The surface covered by the binder comprised a strand, a neighboring helix and the adjoining loops of bacterial MoaD, a molybdenum cofactor biosynthesis protein. The binder was an antibody Fv, with residues numbered sequentially along each chain. All structures and binding effects were predicted by computation, and none was measured.

Target sequence: MVVSISFNGLQRKVTSRDQIQVSVSQRTRVTDVLKYIRECYPDIPINKEAVIVMINSELSNLEQVLKENDQICFMPHIGGG

Starting design: VH: QVQLVQSGAEVKKPGSSVKVSCKASGGSLSKSFISWVRQAPGQGLEWMGWIRPSSSFTNYAQKFQGRVIITADESSNTAYMELNSLKSEDTAVYYCAKQEYYIDDSSSSIFIVFFDIWGQGTMVTVSS VL: DIVLTQTPLSLPVSLGDQASISCRSSQSSDDGFGSKNFHWYLQKPGQSPKLLIYKGSTRASGVPDRFSGSGSGTDFTLKISRVEAEDLGVYFCSQGAFLPEFTFGAGTKLELK

In silico complex, binder last:
């Protein structure tokens, strides 16, 4: 199945793209995609412990199983100190 | 050109383990993933898993989860595949393959992955 | 899981024949993406597999122009315009990519009649 990852401005400086499309299996979770993206882009500014996951513009989480045409965004978490 | 050279053939008994090596020469594995693929006699190709040697990040096919351990030593430019609890159906030629990837921007930014360089194969025979 | 169904499983030919090998994916996908992660490998007798066609239609380095790949959606085809003796062997299609698994077809054995 195909999903897309959208990159914010800081992430785009690393990836040089607004988004990429990737093929994944039906068992794939958001956390699996994030791990692979960080391996492909070691300098990407995504903190696994402080990331907000958005799927199709709705709040989600790293354990979410992906579906066909899901659009994933990784947003920075602004700690409420 | 990168070349992948694997360790020699092995004969094993059921219940034992085998560890196959895959050494790269003519280039670094630093930005590569190494996949392991096996082929039982007269059969097709079966993907087992991959590793990124620079970080030891691994991913295993579900069929082999719990039995396969893929490791790498970046300093020696070598990847390893260990298969435990061997059975007669594990008799196969085991290949390592360099996984190439890039993003194709021709219509959409599409992540492309394929195996461009393969080792010569290592025959593992499991018999009593 | 993606299943790739290759037809035929055995393709007897005479040298100089045109050959056509089909691969069907169980997963319906966007034409632009599906074809970009669809590849062909050739395994000659006694050898390891070698990349033949990648991205559906792009020939790997050193592959002669008598080989062509095409297809979209779920249906992909490899054609050989004039079979030569060096083309004999088993052809595998593959589909897969980013995560987590790679899938191969069962293979098509191109062999002399």
């Amino acid at each position: 199945m195909v999903v897309s990852i959208s990159f914010n401005g800081l992430q785009r400086k690393v990836t040089s793209r607004d988004q990429i499309q990737v093929s994944v299996s039906q068992r794939t979770r958001v956390t699996d995609v994030l791990k692979y993206i960080r391996e492909c882009y070691p300098d990407i500014p995504i903190n696994k412990e402080a990331v907000i996951v958005m799927i199709n513009s709705e709040l989600s989480n790293l354990e979410q199983v992906l579906k066909e045409n899901d659009q994933i965004c990784f947003m920075p978490h602004i700690g409420g100190g | 050109q990168v070349q992948l050279v694997q360790s020699g053939a092995e004969v094993k008994k059921p219940g034992s383990s085998v560890k196959v090596s895959c050494k790269a020469s003519g280039g670094s594995l630093s930005k590569s993933f190494i996949s392991w693929v096996r082929q039982a006699p007269g059969q097709g190709l079966e993907w087992m898993g991959w590793i990124r040697p620079s970080s030891s990040f691994t991913n295993y096919a579900q069929k082999f989860q719990g039995r396969v351990i893929i490791t790498a030593d970046e300093s020696s430019n070598t990847a390893y595949m260990e298969l435990n609890s061997l059975k007669s159906e594990d008799t196969a030629v085991y290949y390592c393959a360099k996984q190439e990837y890039y993003i194709d921007d021709s219509s959409s930014s599409i992540f492309i992955v394929f195996f461009d360089i393969w080792g010569q194969g290592t025959m593992v025979t499991v018999s009593s | 899981d993606i299943v790739l169904t290759q037809t035929p499983l055995s393709l007897p030919v005479s040298l100089g024949d045109q050959a056509s090998i089909s691969c069907r994916s169980s997963q319906s996908s966007d034409d632009g993406f599906g074809s970009k992660n669809f590849h062909w490998y050739l395994q000659k007798p006694g050898q390891s597999p070698k990349l033949l066609i990648y991205k559906g239609s792009t020939r790997a380095s050193g592959v002669p122009d008598r080989f062509s790949g095409s297809g979209s959606g779920t249906d992909f085809t490899l054609k050989i315009s004039r079979v030569e003796a060096e083309d004999l062997g088993v052809y595998f299609c593959s589909q897969g990519a980013f995560l987590p698994e790679f899938t191969f077809g069962a293979g098509t054995k191109l062999e002399l009649k």

At the outset, the third loop of each antibody chain made backbone hydrogen bonds with the target strand. Aromatic side chains gathered around target Tyr36 on the helix, while heavy-chain Arg52 and Asp105 formed salt bridges with target Glu39 and Arg17, respectively. Each trial modified the best design so far, termed the template.

Trial 1 changed light-chain phenylalanine 98 to threonine, and predicted binding was worse than the template's. The phenyl ring had rested against target Val22 and Tyr36. The variant could not be placed reliably, but a small polar side chain presumably could not fill this space between strand and helix.

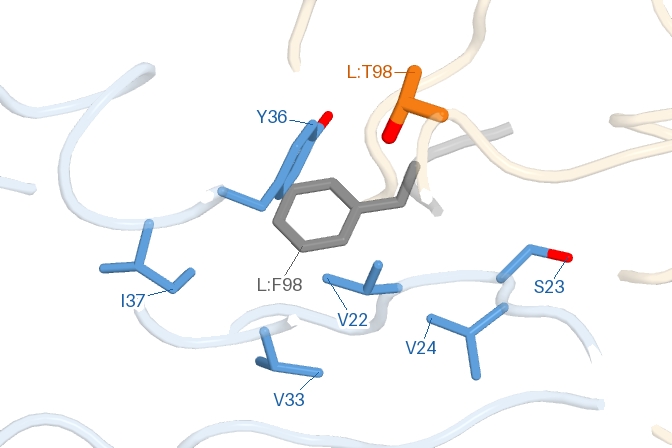
Light-chain phenylalanine 98 (gray) to threonine (orange), with target residues including Val22 and Tyr36 (blue). Only one of the repeated predictions is pictured each time, with dashes for its possible hydrogen bonds; the text counts only contacts that most of the models share.

In trial 2, the computed outcome for heavy-chain serine 109 to glycine with light-chain proline 100 to serine was a loss. Ser109 had touched target Ile20 and paired its backbone with target Gln21, while Pro100 had met target Ser25. Both replacements may have loosened their loops, although no dependable structure emerged.

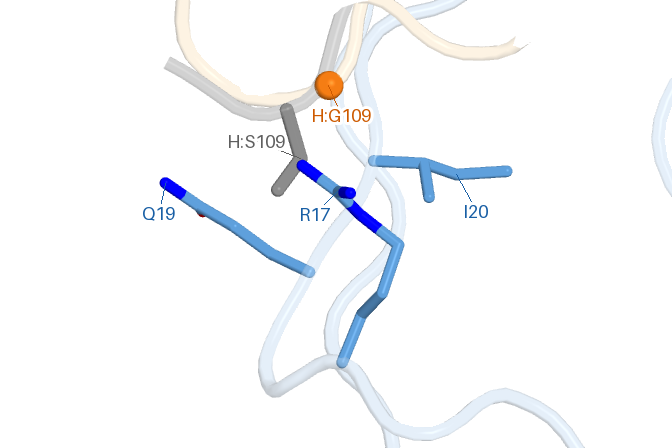
Heavy-chain serine 109 to glycine, with target Arg17, Gln19 and Ile20.

When trial 3 introduced heavy-chain serine 109 to phenylalanine and light-chain phenylalanine 33 to methionine, modelled binding declined. The former added bulk beside target Ile20, and the latter removed a ring that had covered target Val2 and Gln21 through Ser23. The new contacts were uncertain, and the effects could not be separated.

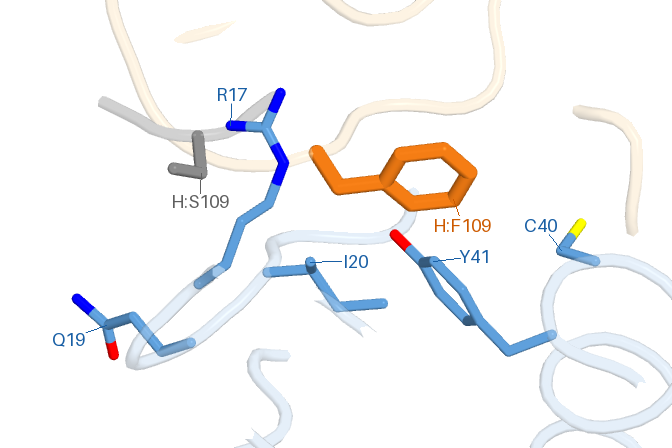
Heavy-chain serine 109 to phenylalanine, with target Arg17, Ile20 and Tyr41.

Trial 4 combined heavy-chain serine 55 to threonine, light-chain phenylalanine 98 to tyrosine and light-chain leucine 99 to isoleucine, giving a variant expected to bind more weakly than the template. Ser55 had hydrogen-bonded to target Glu39, and both light-chain residues had leaned on target Tyr36. Altered branching or the added hydroxyl may have fitted poorly, but the geometry was unresolved.

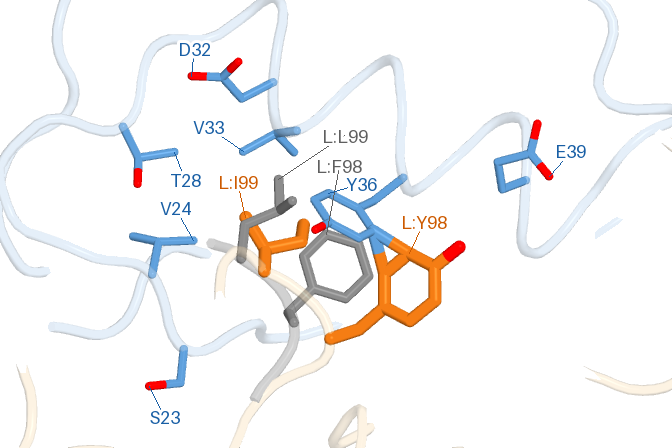
Light-chain phenylalanine 98 to tyrosine and leucine 99 to isoleucine, with target Val24, Val33 and Tyr36.

With heavy-chain serine 109 to tryptophan and heavy-chain valine 113 to isoleucine in place, the binder of trial 5 was predicted to underperform the template. Ser109 had lain along the target strand, whereas Val113 had only grazed target Tyr36. Without a credible model of the complex, neither replacement could be singled out.

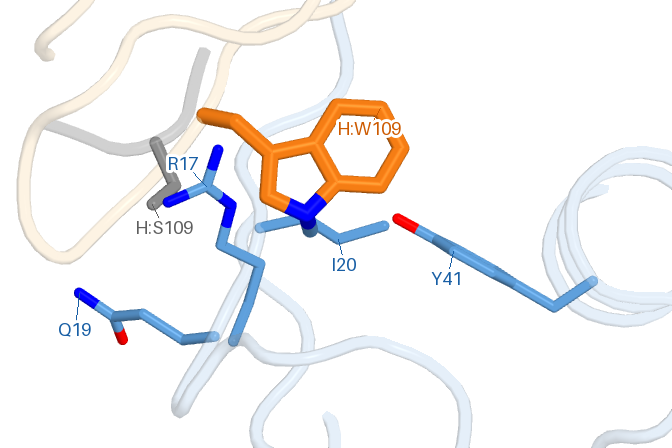
Heavy-chain serine 109 to tryptophan, with target Arg17, Ile20 and Tyr41.

The trial 6 variant, heavy-chain isoleucine 103 to glutamate with light-chain phenylalanine 33 to leucine, looked like a worse binder in the predictions. Ile103 had lain against target Arg17 and Ile20, and Phe33 across the strand. Any attraction between glutamate and arginine perhaps failed to repay lost nonpolar contact, though the binding mode was unclear.

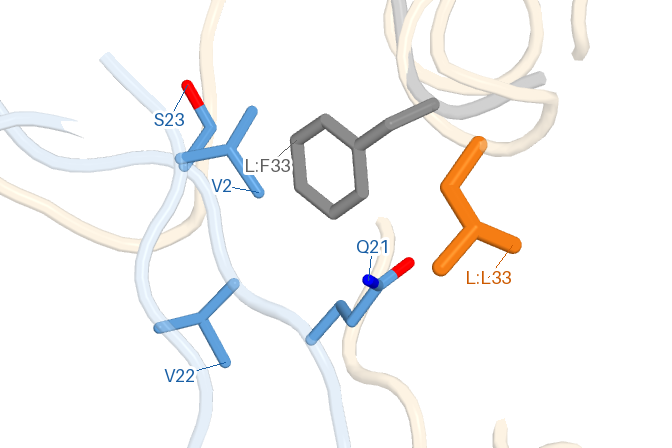
Light-chain phenylalanine 33 to leucine, overlaid on the template's pose, with target Val2 and Gln21.

Trial 7 changed heavy-chain serine 109 to alanine and light-chain proline 100 to threonine, and computed binding came out worse. The replacements removed a hydroxyl near target Ile20 and a backbone-restraining ring near target Ser25. No trustworthy arrangement was obtained to show which mattered.

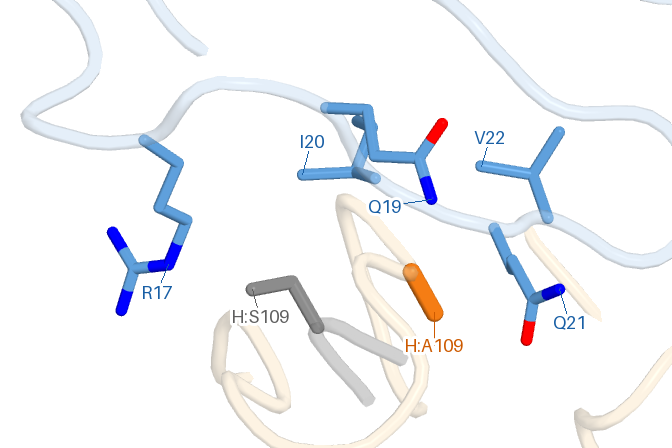
Heavy-chain serine 109 to alanine, overlaid on the template's pose, with target Ile20 and Gln21.

In trial 8, the predicted result of heavy-chain tryptophan 50 to methionine with heavy-chain phenylalanine 57 to valine was a loss. Both rings had contacted target Tyr36, and Phe57 had also reached target Lys35 and Glu39. Smaller side chains probably covered the helix less well, although their placement was uncertain.

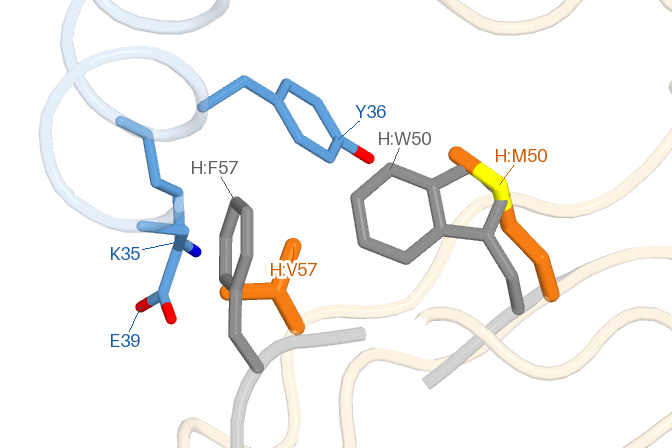
Heavy-chain tryptophan 50 to methionine and phenylalanine 57 to valine, with target Lys35, Tyr36 and Glu39.

When heavy-chain serine 55 to aspartate and light-chain leucine 99 to threonine were introduced in trial 9, predicted binding fell. The modelling settled on no clear complex. Aspartate may have repelled target Glu39, the serine's former partner, and threonine may have been a poor substitute for leucine against target Val24, Val33 and Tyr36.

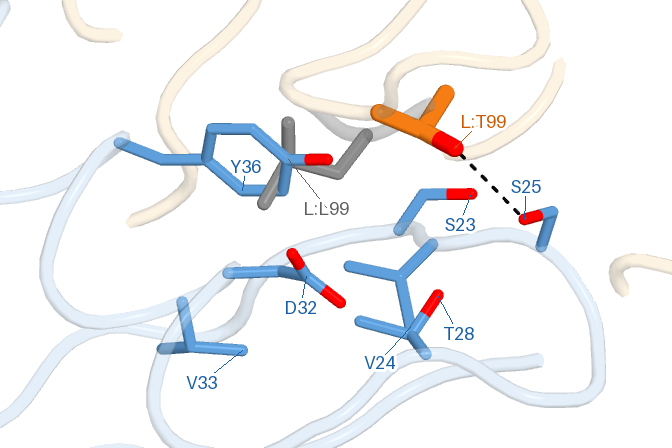
Light-chain leucine 99 to threonine, with target Val24, Val33 and Tyr36.

Trial 10 joined heavy-chain serine 109 to glycine, heavy-chain phenylalanine 111 to leucine and light-chain phenylalanine 33 to tyrosine, and weaker binding than the template's was expected. Phe111 had spanned target Val22, Tyr36 and Cys40, while the other residues had lined the strand. The new contacts could not be assigned, leaving the cause open.

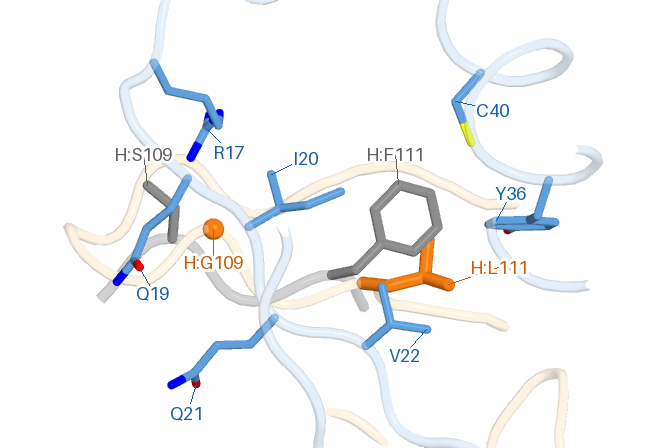
Heavy-chain serine 109 to glycine and phenylalanine 111 to leucine, with target Ile20, Val22 and Tyr36.

With only light-chain proline 100 to asparagine in place, the binder of trial 11 was computed to fall short of the template. Its position on the target was ill defined. Proline had touched target Ser25 and may also have held the preceding light-chain residues in a favorable shape.

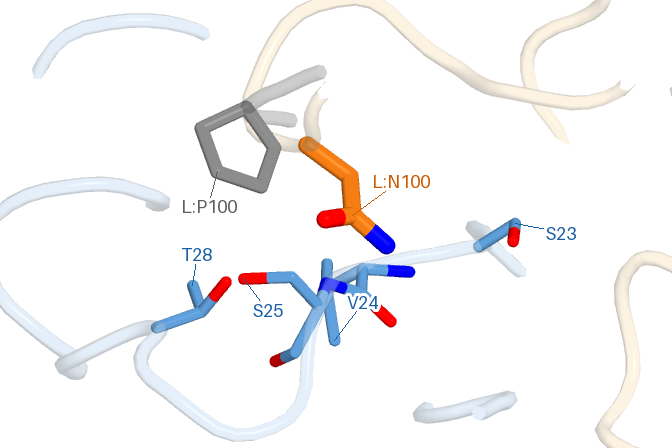
Light-chain proline 100 to asparagine, overlaid on the template's pose, with target Ser25 and Thr28.

The trial 12 variant, heavy-chain tyrosine 101 to histidine, looked like a better binder in the predictions and became the template. Tyrosine had rested on target Cys40, whereas histidine lay against target Tyr36 and hydrogen-bonded to it. The smaller ring plausibly brought a nitrogen within reach of the phenolic hydroxyl. Elsewhere, light-chain Phe98 gained contact with target Val24, and light-chain Leu99 lost its backbone bond to target Ser23.

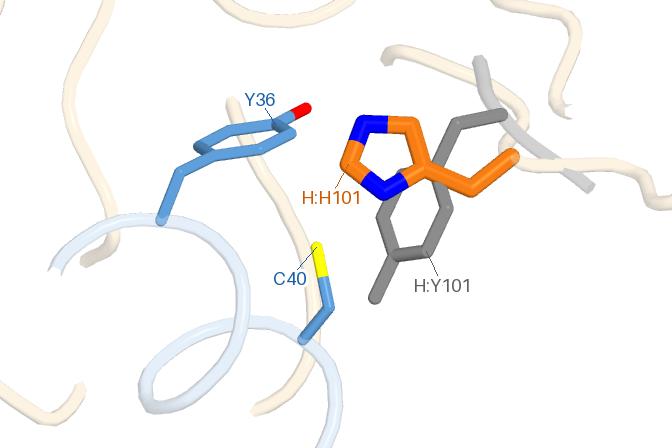
Heavy-chain tyrosine 101 to histidine, with target Tyr36 and Cys40.

Trial 13 changed heavy-chain serine 109 to aspartate and light-chain phenylalanine 98 to isoleucine, and predicted binding was far worse. In the template, Ser109 had touched target Arg17 and Ile20, and Phe98 had nestled among target Val22, Val24, Tyr36 and Ile37. No reliable complex resulted. Loss of the ring was a plausible cause, given trial 1, but aspartate may have contributed.

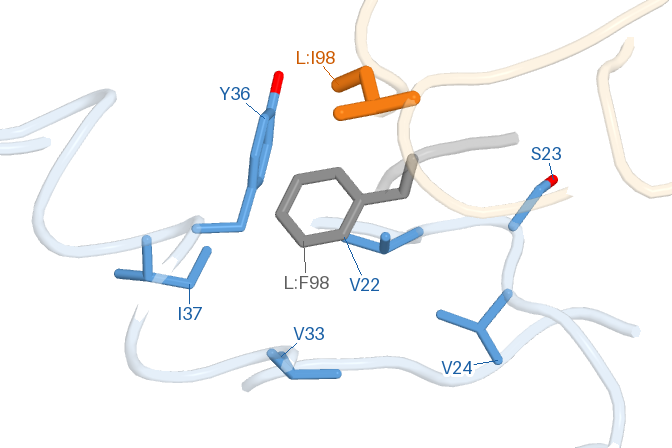
Light-chain phenylalanine 98 to isoleucine, with target Val22, Val24, Tyr36 and Ile37.

In trial 14, the modelled outcome for heavy-chain phenylalanine 111 to leucine with light-chain alanine 97 to valine was a gain, and both were carried forward. Leu111 kept the backbone bond to target Gln21 and contact with target Val22 and Tyr36, but not Cys40. Val97 pressed against target Val24, which alanine had merely brushed, perhaps improving the nonpolar fit. Heavy-chain Ile110 and light-chain Asn37 newly engaged target Gln21 and Ser23, respectively, while heavy-chain Trp50, Ser108 and Ser109 lost contacts. Leu111 had also featured in trial 10, so its own contribution remained unknown.

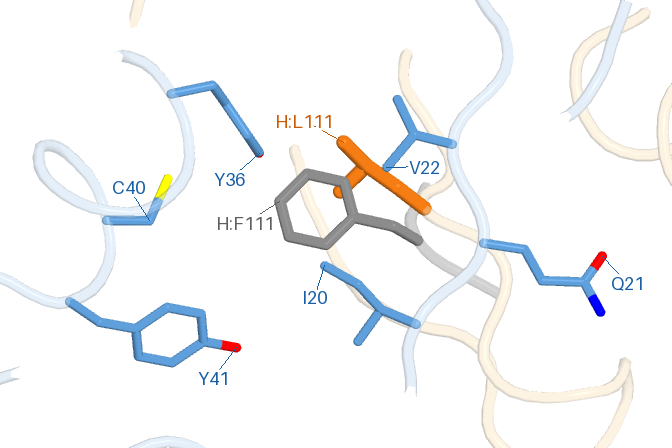
Heavy-chain phenylalanine 111 to leucine, with target Gln21, Val22, Tyr36 and Cys40.

When trial 15 introduced heavy-chain valine 113 to isoleucine, light-chain phenylalanine 33 to isoleucine and light-chain leucine 99 to proline, predicted binding improved greatly, and all three entered the template. Ile113 just reached target Tyr36, where valine had made no lasting contact. Ile33 touched target Val2 and Gln21, whereas phenylalanine had by then retained only Gln21. Pro99 gave up leucine's backbone hydrogen bonds to target Ser25 and Thr28, instead resting on Thr28 and keeping contact with target Asp32.

Nearby, light-chain Gln27 and the backbone of light-chain Phe98 gained hydrogen bonds to target Val24 and Thr28, respectively. Heavy-chain Trp50 returned to target Tyr36, and heavy-chain Leu111 left target Val22. Proline may have stiffened the loop in a useful shape, but no replacement was tested alone, and Ile113 had also been present in trial 5.

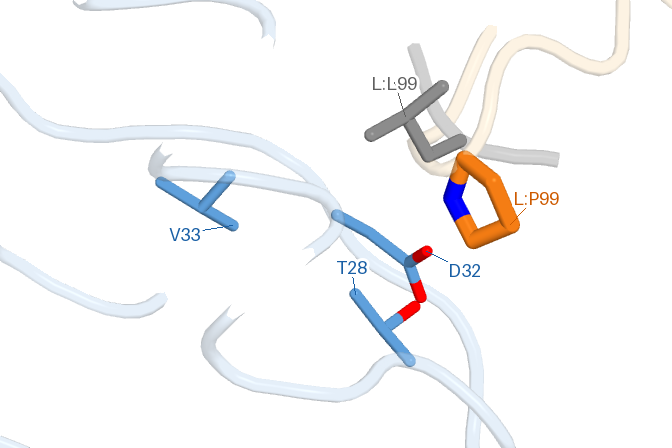
Light-chain leucine 99 to proline, with target Thr28, Asp32 and Val33.

Trial 16 paired heavy-chain isoleucine 103 to leucine with light-chain proline 99 to isoleucine, and the variant was expected to bind far more weakly than the template. Leu103 still met target Arg17 and Ile20. Ile99 touched target Asp32 and took over the backbone bond to target Thr28 from light-chain Phe98. Heavy-chain Phe33 and Trp50 lost contact with target Cys40 and Tyr36, respectively, although heavy-chain Leu111 reached target Val22 and light-chain Val97 reached target Ser25. These shifts suggested, without proving, that proline had helped seat the antibody on the helix.

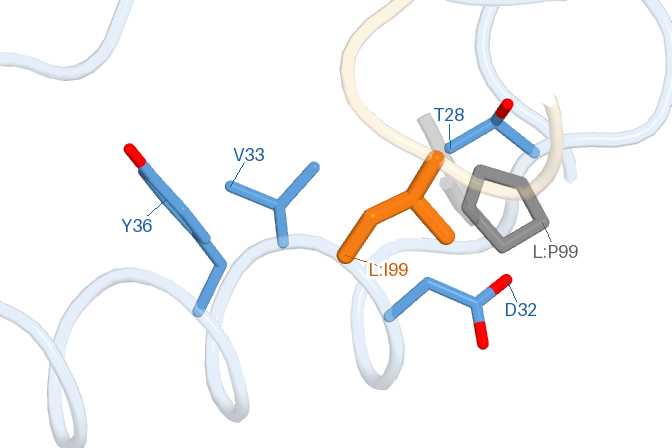
Light-chain proline 99 to isoleucine, with target Thr28, Asp32 and Tyr36.

The best design was that of trial 15, which had a confidently modelled interface and far better predicted binding than the start. It carried heavy-chain His101, Leu111 and Ile113, and light-chain Ile33, Val97 and Pro99.

Final design: VH: QVQLVQSGAEVKKPGSSVKVSCKASGGSLSKSFISWVRQAPGQGLEWMGWIRPSSSFTNYAQKFQGRVIITADESSNTAYMELNSLKSEDTAVYYCAKQEHYIDDSSSSILIIFFDIWGQGTMVTVSS VL: DIVLTQTPLSLPVSLGDQASISCRSSQSSDDGIGSKNFHWYLQKPGQSPKLLIYKGSTRASGVPDRFSGSGSGTDFTLKISRVEAEDLGVYFCSQGVFPPEFTFGAGTKLELK

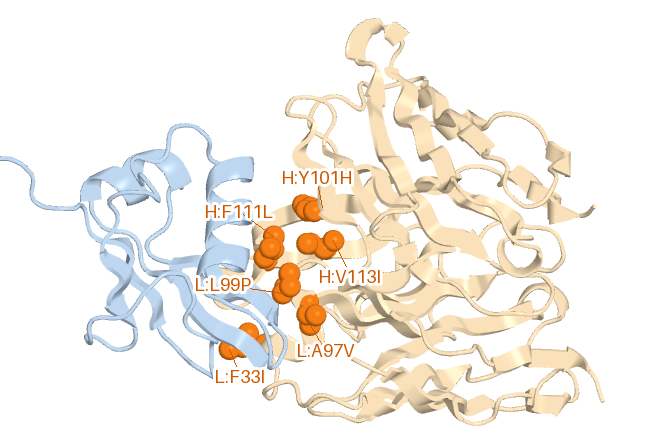
The final complex, with the target pale blue, the binder pale orange and the replaced side chains as orange spheres.

Overall, the predictions favored a binder that surrounded target Tyr36 while pairing with the neighboring strand. At the helix, this meant aromatic rings at heavy-chain 33, 50 and 57, a hydrogen-bonding histidine at heavy-chain 101 and phenylalanine at light-chain 98. Along the strand, the backbones of heavy-chain Ser109 and Leu111 held target Gln21, and that of light-chain Phe98 held target Ser23. Aliphatic side chains at light-chain 33 and 97 and heavy-chain 103 and 111, with proline at light-chain 99, were favored in combination. Heavy-chain Arg52 and Ser55 complemented target Glu39, and heavy-chain Asp105 complemented target Arg17.

The predictions argued most directly against giving up light-chain Phe98 or Pro100. They also disfavored replacing heavy-chain Ser109, shrinking heavy-chain Trp50 and Phe57, or placing acids at heavy-chain 55 or 103, although those changes were only ever tried in combinations.